# Changes to a minibinder against an antibiotic biosynthesis monooxygenase

The target is an antibiotic biosynthesis monooxygenase from Eubacteriales.

Target sequence: MCGRGILFNVNENIVKCGLESSYIRFVRDLNRYLLAKYPNFYLGLQLYRDRSIPNVFHVIAAYRDVPGIYAVAPIISKRIGDIYESVWGNSVQRTSIVSFLNSKKINL

Starting binder sequence: EITITLEELFEILKKLDLEKIKKKLKFERVDDEDDDKISKEIQEYKALLLYFIQNKEEVVKIIKKVKKQ

Predicted complex (target, then binder):
């Protein structure tokens, strides 16, 4: 039962050294923005920091698996990408690690 | 090459000892989100997913054994 009806997306975010605290605050603000803007689809995020490499983060986001999610997911993803580009540009490098926003299956 | 669903992945990961998984994570949570019943359930799945990402080769070996038997 757990995990049914929820889709996950994970990005790695490498933050320019010295900007880590600002990035953590930004992610809090981003999460609140997304919860307000996409309440029918977005369930929130958790932010994780590498214990050994303090400027490396993983952002794990959860989405409701409801009708329309696969149509909306690219829209939300583009909005997030535009926000990151506008606020951080090259100061944060984002890499997709795993995503279930396009398919419930992944190849290993 | 092998394909796995989200549900299958979590079924396999849940068989692992969650307390040992949390102690082995290379990453620590740094957000200040409030937890509630639904949020705590989601947190558990997020920790399992992070473990999978950090230990992909070992988890894939386990998955291959399970799917072949």
């Amino acid at each position: 039962m757990c995990g049914r009806g929820i889709l996950f997306n994970v990005n790695e975010n490498i933050v320019k050294c010295g900007l880590e605290s600002s990035y953590i605050r930004f992610v809090r603000d981003l999460n609140r923005y997304l919860l307000a803007k996409y309440p029918n689809f977005y369930l929130g995020l958790q932010l994780y920091r590498d214990r050994s490499i303090p400027n490396v983060f993983h952002v794990i986001a959860a989405y409701r698996d409801v009708p329309g999610i696969y149509a909306v997911a690219p829209i939300i993803s583009k909005r997030i990408g535009d926000i990151y580009e506008s606020v951080w540009g090259n100061s944060v490098q984002r890499t997709s690690i795993v995503s279930f926003l396009n398919s419930k299956k992944i190849n290993l | 090459e092998i394909t796995i669903t989200l549900e299958e992945l979590f079924e396999i990961l849940k068989k692992l000892d969650l307390e040992k998984i949390k102690k082995k994570l290379k990453f620590e949570r740094v957000d200040d989100e409030d937890d509630d019943k639904i949020s705590k359930e989601i947190q558990e799945y997020k920790a399992l997913l992070l473990y999978f990402i950090q230990n992909k080769e070992e988890v894939v070996k386990i998955i291959k054994k399970v799917k072949k038997q």

All structures and binding outcomes described here are computed, and none has been measured.

## Candidate 1: T5I and V30L

Binder T5, in the first strand, rests against target K105. The loop residue V30 contacts target I24, L47, R49 and F57 and forms a backbone hydrogen bond with L47. Together, T5I and V30L are predicted to be neutral, so the starting design remains the baseline. I5 only grazes target K104 and K105, while L30 keeps the valine's contacts, suggesting room for a larger hydrophobic side chain.

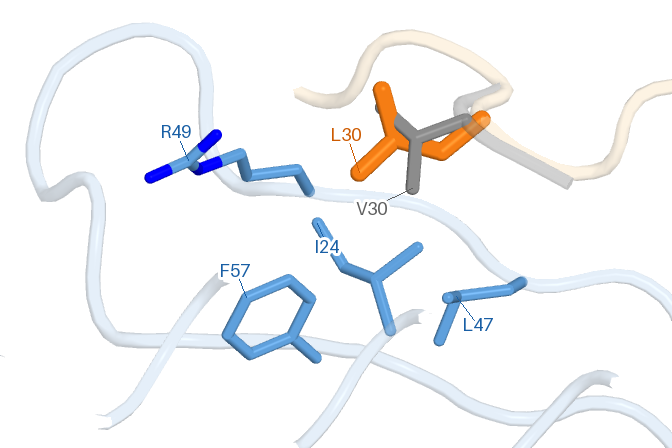
V30L with target I24, L47, R49 and F57, showing the old side chain in gray, the new one in orange and target residues in blue. These views use one predicted model apiece and draw its polar contacts as dashes; the description keeps to bonds found in a majority of the models.

## Candidate 2: R29I and V30Q

R29I replaces a second-strand arginine lying against target Q46 and Y48, and V30Q makes the residue beside target I24, L47 and F57 polar. The candidate ranks worse and is dropped. I29 loses target Q46, and Q30 loses target F57. An amide probably suits this hydrophobic patch poorly, although either change could be responsible.

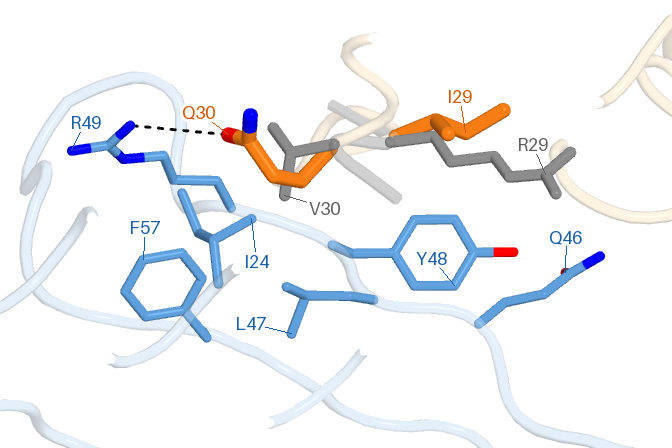
V30Q and R29I with target I24, Q46, L47, Y48, R49 and F57.

## Candidate 3: R29E and Y45F

R29E reverses the charge beside target Q46 and Y48. Y45F removes the hydroxyl from a third-helix tyrosine that contacts target C2, G3 and F8 and hydrogen-bonds to the C2 backbone. Computed binding goes down, and the baseline stands. The binder cannot be placed reliably on the target, so contacts offer no explanation.

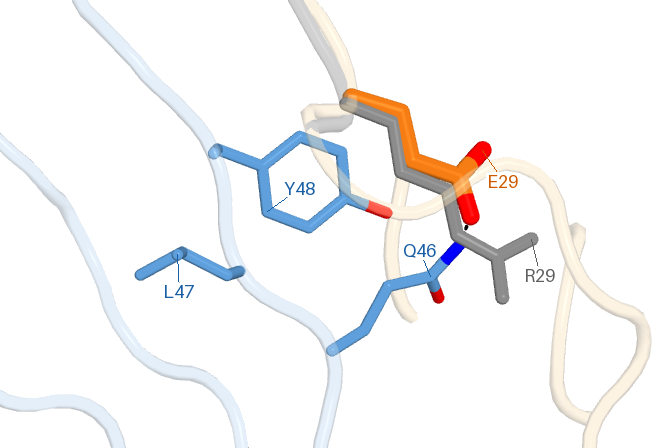
R29E with target Q46, L47 and Y48.

## Candidate 4: I53V

Binder I53, in the third helix, meets target V10, I97 and V98. Shortening it to valine leaves predicted affinity about the same, and isoleucine is retained. V53 loses target V98 but still reaches V10 and I97, while binder L49 gains target I60. The remaining hydrophobic contact appears sufficient.

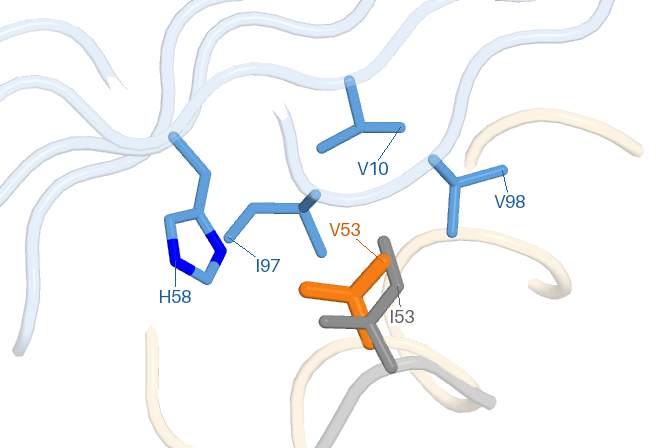
I53V with target V10, H58, I97 and V98.

## Candidate 5: I38L

Binder I38 sits in a loop and makes no consistent contact with the target. With leucine here, the candidate ranks better and becomes the baseline. L38 also lacks a stable partner, so its own contacts do not explain the gain. Elsewhere, binder F10 and K14 now reach target G3 and C2, respectively, which may indicate an indirect effect.

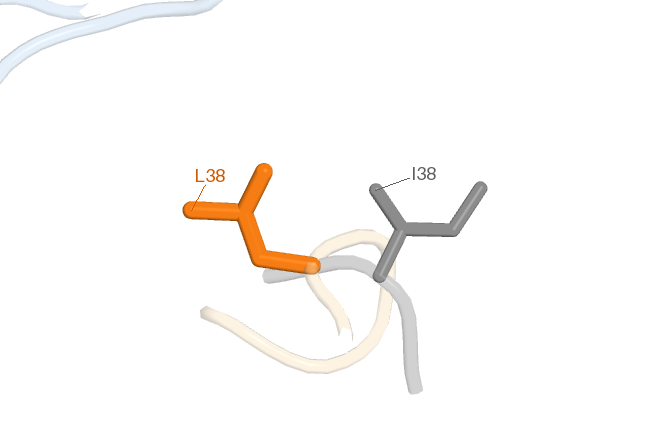
I38L, with no target residue near enough to be drawn.

## Candidate 6: K46M and A47I

Both changes lie in the third helix, where K46 contacts target F8, Q46 and I60 and A47 has no regular partner. Predicted affinity is higher, and both are carried forward. M46 keeps the lysine's partners and adds target L45, A61 and A62, whereas I47 only brushes target Y48. Methionine plausibly suits this largely nonpolar surface because it brings no charge to bury, but its effect is not separated from that of A47I.

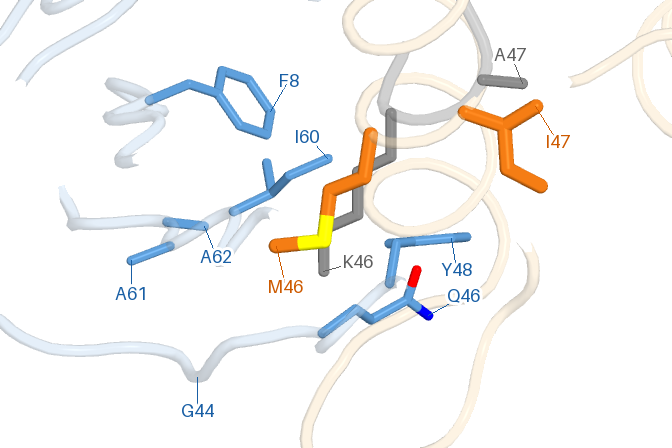
K46M and A47I with target F8, G44, Q46, Y48, I60, A61 and A62.

## Candidate 7: T5S

T5S removes a methyl group from the strand residue resting on target K105. Computed binding is essentially unchanged, and the baseline stays. S5 makes only glancing contact with target F100, K104 and K105, so the threonine's packing seems to contribute little.

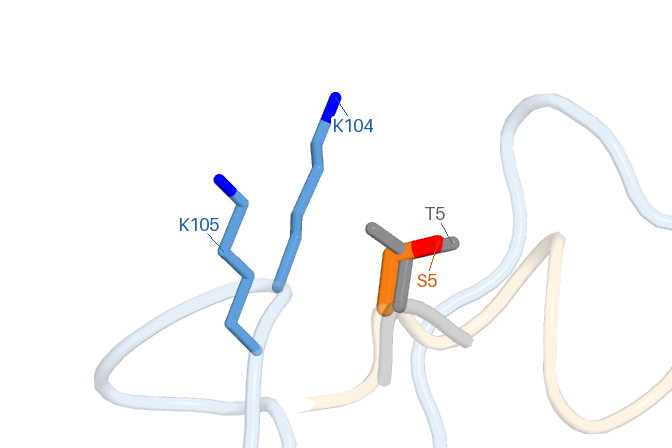
T5S with target K104 and K105.

## Candidate 8: R29P and I63V

Binder R29 contacts target Q46 and Y48, while I63, in the fourth helix, just reaches target L108. The combination of R29P and I63V is predicted to be beneficial and enters the baseline. P29 keeps target Y48, and V63 settles against target L108. Binder E7 also gains a salt bridge to target K104, and L9 meets target I106. Proline may restrain the backbone in a useful shape, or valine may fit more closely; neither can be credited alone.

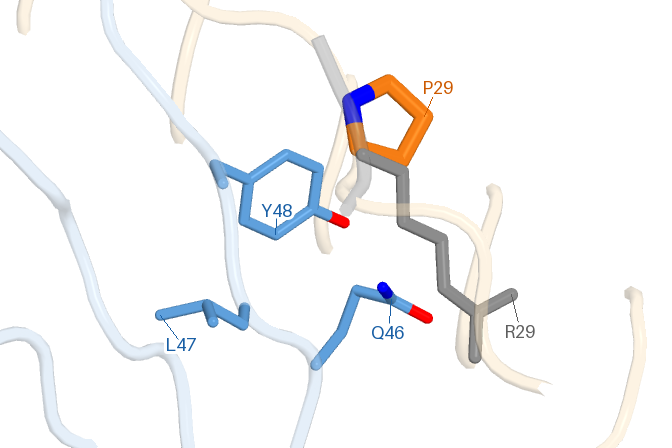
R29P with target Q46, L47 and Y48.

## Candidate 9: F52I

Binder F52, in the third helix, lies against I106 and L108 at the target's C-terminus. With isoleucine in its place, predicted affinity is lower, and the change is discarded. I52 loses target I106 and scarcely reaches L108, and binder L9 also loses I106. The shorter side chain probably cannot span the space that the ring fills.

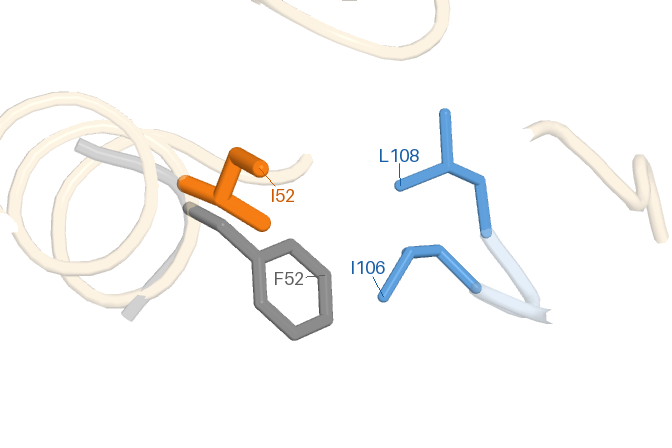
F52I with target I106 and L108.

## Candidate 10: K37N and Q43K

The binder's loop residue K37 has no lasting target contact, and Q43, in the third helix, grazes target Y48. With K37N and Q43K the candidate ranks about level, and neither is kept. N37 hydrogen-bonds to target N31 and the L43 backbone and touches L35, while K43 skims target Q46 and Y48. The new hydrogen bonds may merely replace bonds to water.

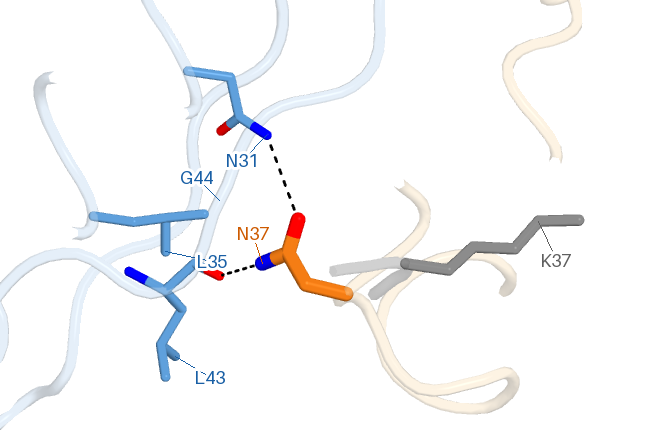
K37N with target N31, L35, L43 and G44.

## Candidate 11: Q43K

Here Q43K alone replaces the glutamine that lightly touches target Y48. It is predicted to be neutral and is not adopted. K43 lies against target Q46, and binder K37 reaches target P39 and L43 but also approaches the like-charged R64. Binder V30 loses target F57 and its hydrogen bond to Q46, so gains and losses may cancel.

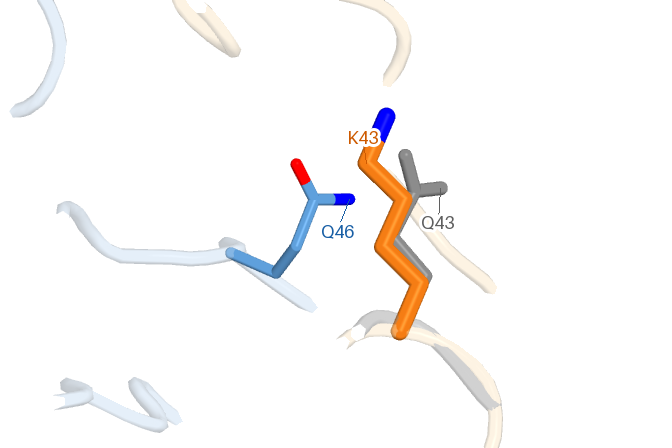
Q43K with target Q46.

## Candidate 12: T5S

T5S is repeated on the current baseline, where T5 only brushes target K104 and I106. Computed binding holds steady, and threonine stays. Serine makes the same faint contacts, consistent with a stretch that relies more on neighboring backbone hydrogen bonds than on this side chain.

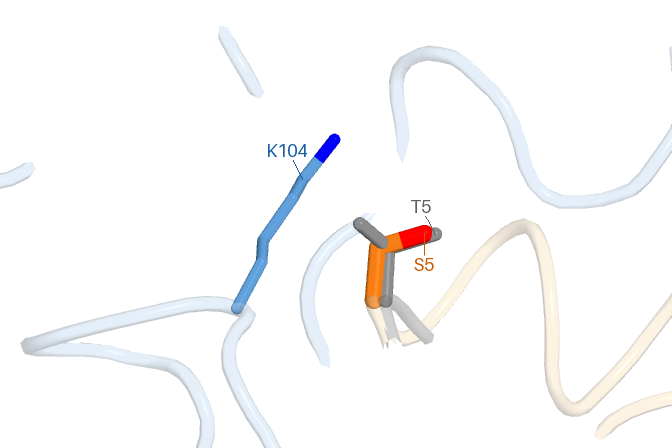
T5S with target K104.

## Candidate 13: D34V and I53W

The binder's loop residue D34 forms a salt bridge with target R32, and I53 contacts target V10, I97 and V98. D34V with I53W is predicted to be deleterious, so the baseline is unchanged. V34 has no stable partner, and W53 retains only target I97. The lost salt bridge, a ring too bulky for its site, or both could account for the decline.

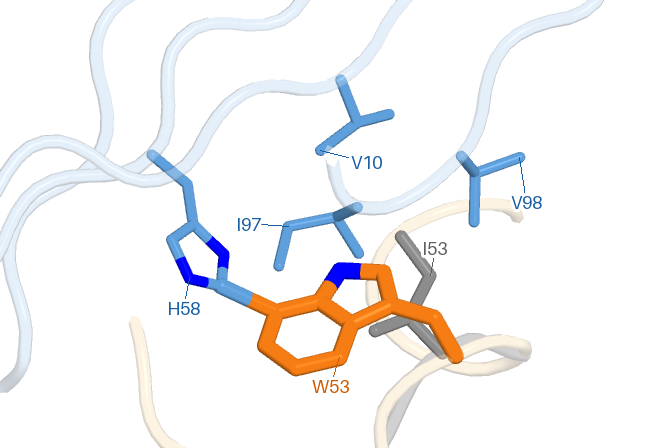
I53W with target V10, H58, I97 and V98.

## Candidate 14: F27D and L49I

Binder F27, in the second strand, nestles among target Y48, R49, D50, V56, F57 and H58, and L49, in the third helix, touches target F8. With F27D and L49I, computed binding goes down sharply, and the pair is rejected. D27 hydrogen-bonds to target H58 but loses V56 and F57 and sits near the negatively charged D50. Since I49 keeps target F8, lost aromatic packing and charge repulsion at position 27 are the likelier causes, though neither change is tested alone.

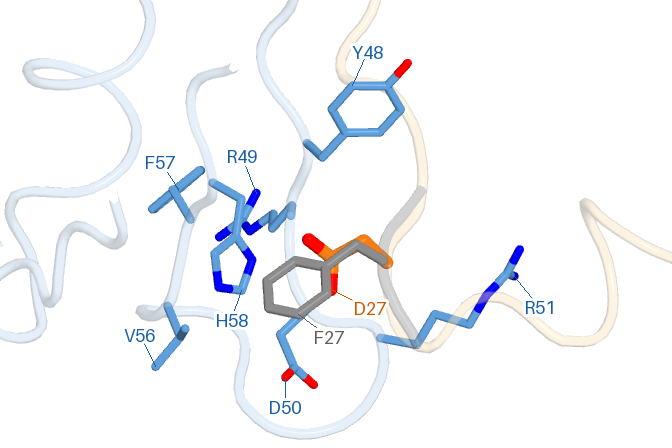
F27D with target Y48, R49, D50, R51, V56, F57 and H58.

## Candidate 15: D36E and L38I

In the loop before the third helix, D36 has no consistent partner, while L38 now lies along target L43, G44 and L45. D36E and the reversion L38I leave predicted affinity much the same and are not kept. E36 grazes target N31, R32 and L35, and I38 retains only target G44. Leucine's earlier advantage may depend on the surrounding sequence, or D36E may offset its loss.

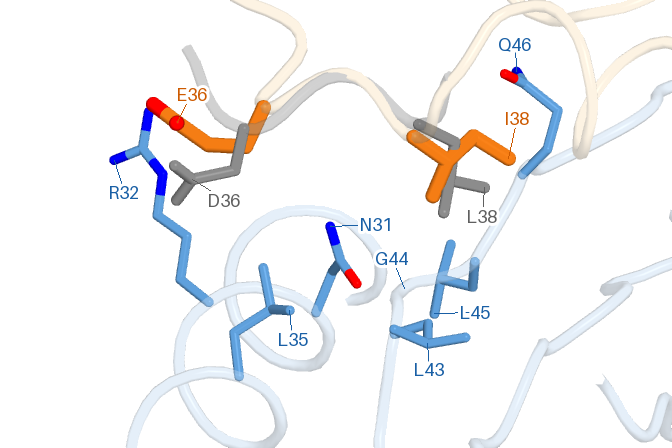
L38I and D36E with target N31, R32, L35, L43, G44, L45 and Q46.

## Candidate 16: D31E and Y45L

In this baseline, the loop residue D31 makes no regular target contact, and Y45 touches only target F8. The candidate carrying D31E and Y45L ranks about the same, so the baseline holds. E31 likewise finds no partner, and L45 keeps target F8, suggesting that an aliphatic side chain can serve there.

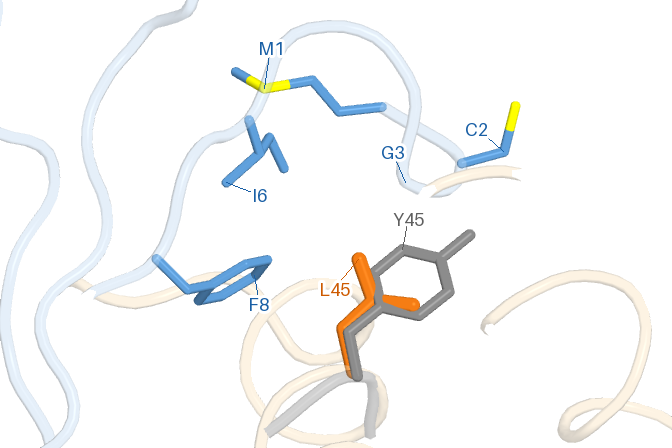
Y45L with target M1, C2, G3, I6 and F8.

## Candidate 17: L25W and D34Y

These changes put aromatic rings at two loop positions: L25, whose backbone hydrogen-bonds to target R51, and D34, which pairs with target R32. Predicted affinity is far lower, and both are discarded. W25 leans on target Y48 and Y34 on target R28, but both polar interactions disappear, as do packing contacts from the binder's first helix to target F100, K104 and I106. Both candidates that replace D34 decline, which suggests that its salt bridge matters, although each also introduces a tryptophan.

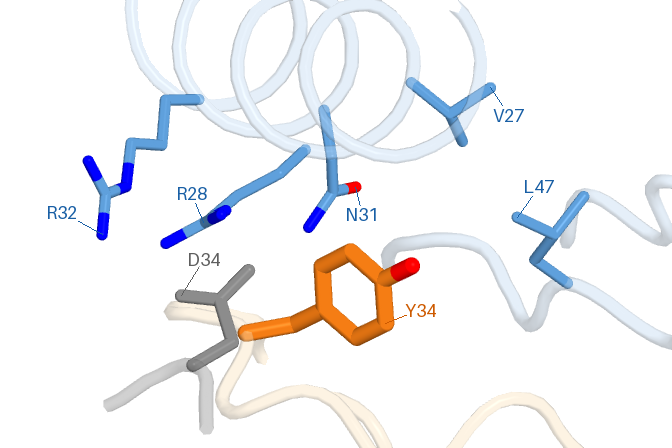
D34Y with target V27, R28, N31, R32 and L47.

## Candidate 18: T5S and Y45L

Binder T5 lightly touches target K104 and I106, and Y45 contacts target F8. Combining T5S with Y45L is predicted to be neutral, and the baseline is retained. Both new residues keep their predecessors' partners, supporting the inference that these positions tolerate some variation.

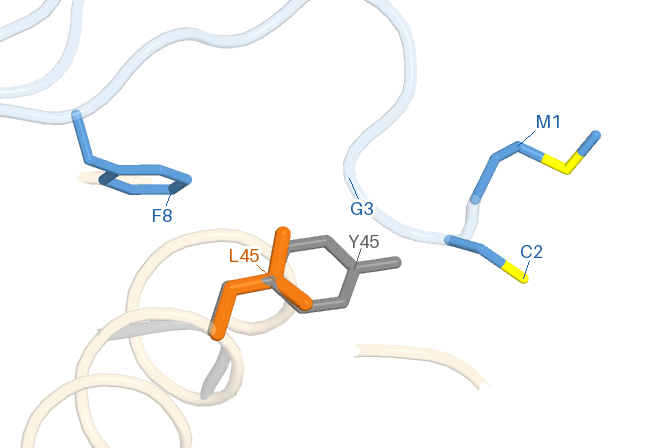
Y45L with target M1, C2, G3 and F8.

## Final design: R29P, I38L, K46M, A47I and I63V

Candidate 8 is the best design overall. It ranks far better than the start, and its interface is modelled with confidence.

Final binder sequence: EITITLEELFEILKKLDLEKIKKKLKFEPVDDEDDDKLSKEIQEYMILLLYFIQNKEEVVKIVKKVKKQ

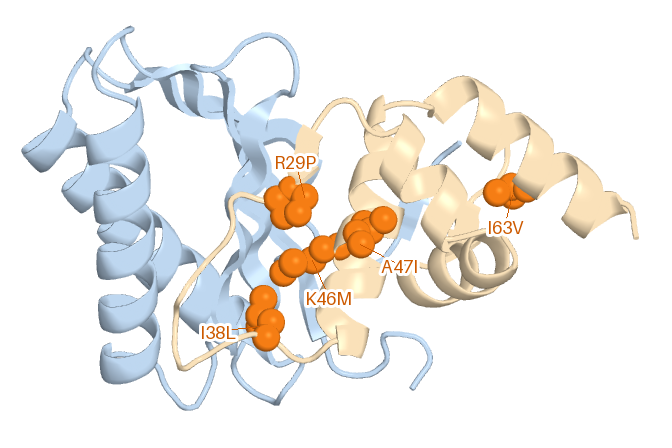
The final complex, with the target in pale blue, the binder in pale orange and the side chains that differ from the start as orange spheres.

The predictions favor a binder that pairs its backbone with two stretches of the target. Binder I2, I4 and L6 hydrogen-bond to target L108, I106 and K104, and binder K26, E28 and V30 to target R51, R49 and L47. Salt bridges accompany this pairing, from binder E7, K26, E28 and D34 to target K104, D50, R51 and R32, respectively.

Hydrophobic side chains carry most of the remaining modelled interface. The favored pattern has phenylalanine at binder positions 27 and 52, valine or leucine at 30, and isoleucine or valine at 53. Target F8 is covered by binder F10, I42, Y45, M46 and L49, with leucine also tolerated at 45. Leucine at 38 is predicted to help on its own in the starting context, whereas M46 with I47, and P29 with V63, are supported only as pairs. Positions 5 and 43 accept the changes tried.

The predictions disfavor replacing binder F52 with isoleucine. On the less direct evidence of paired changes, they also argue against an acid at 27 beside target D50, a polar residue at 30, tryptophan at 25 or 53, loss of the acid at 34, and R29E combined with Y45F.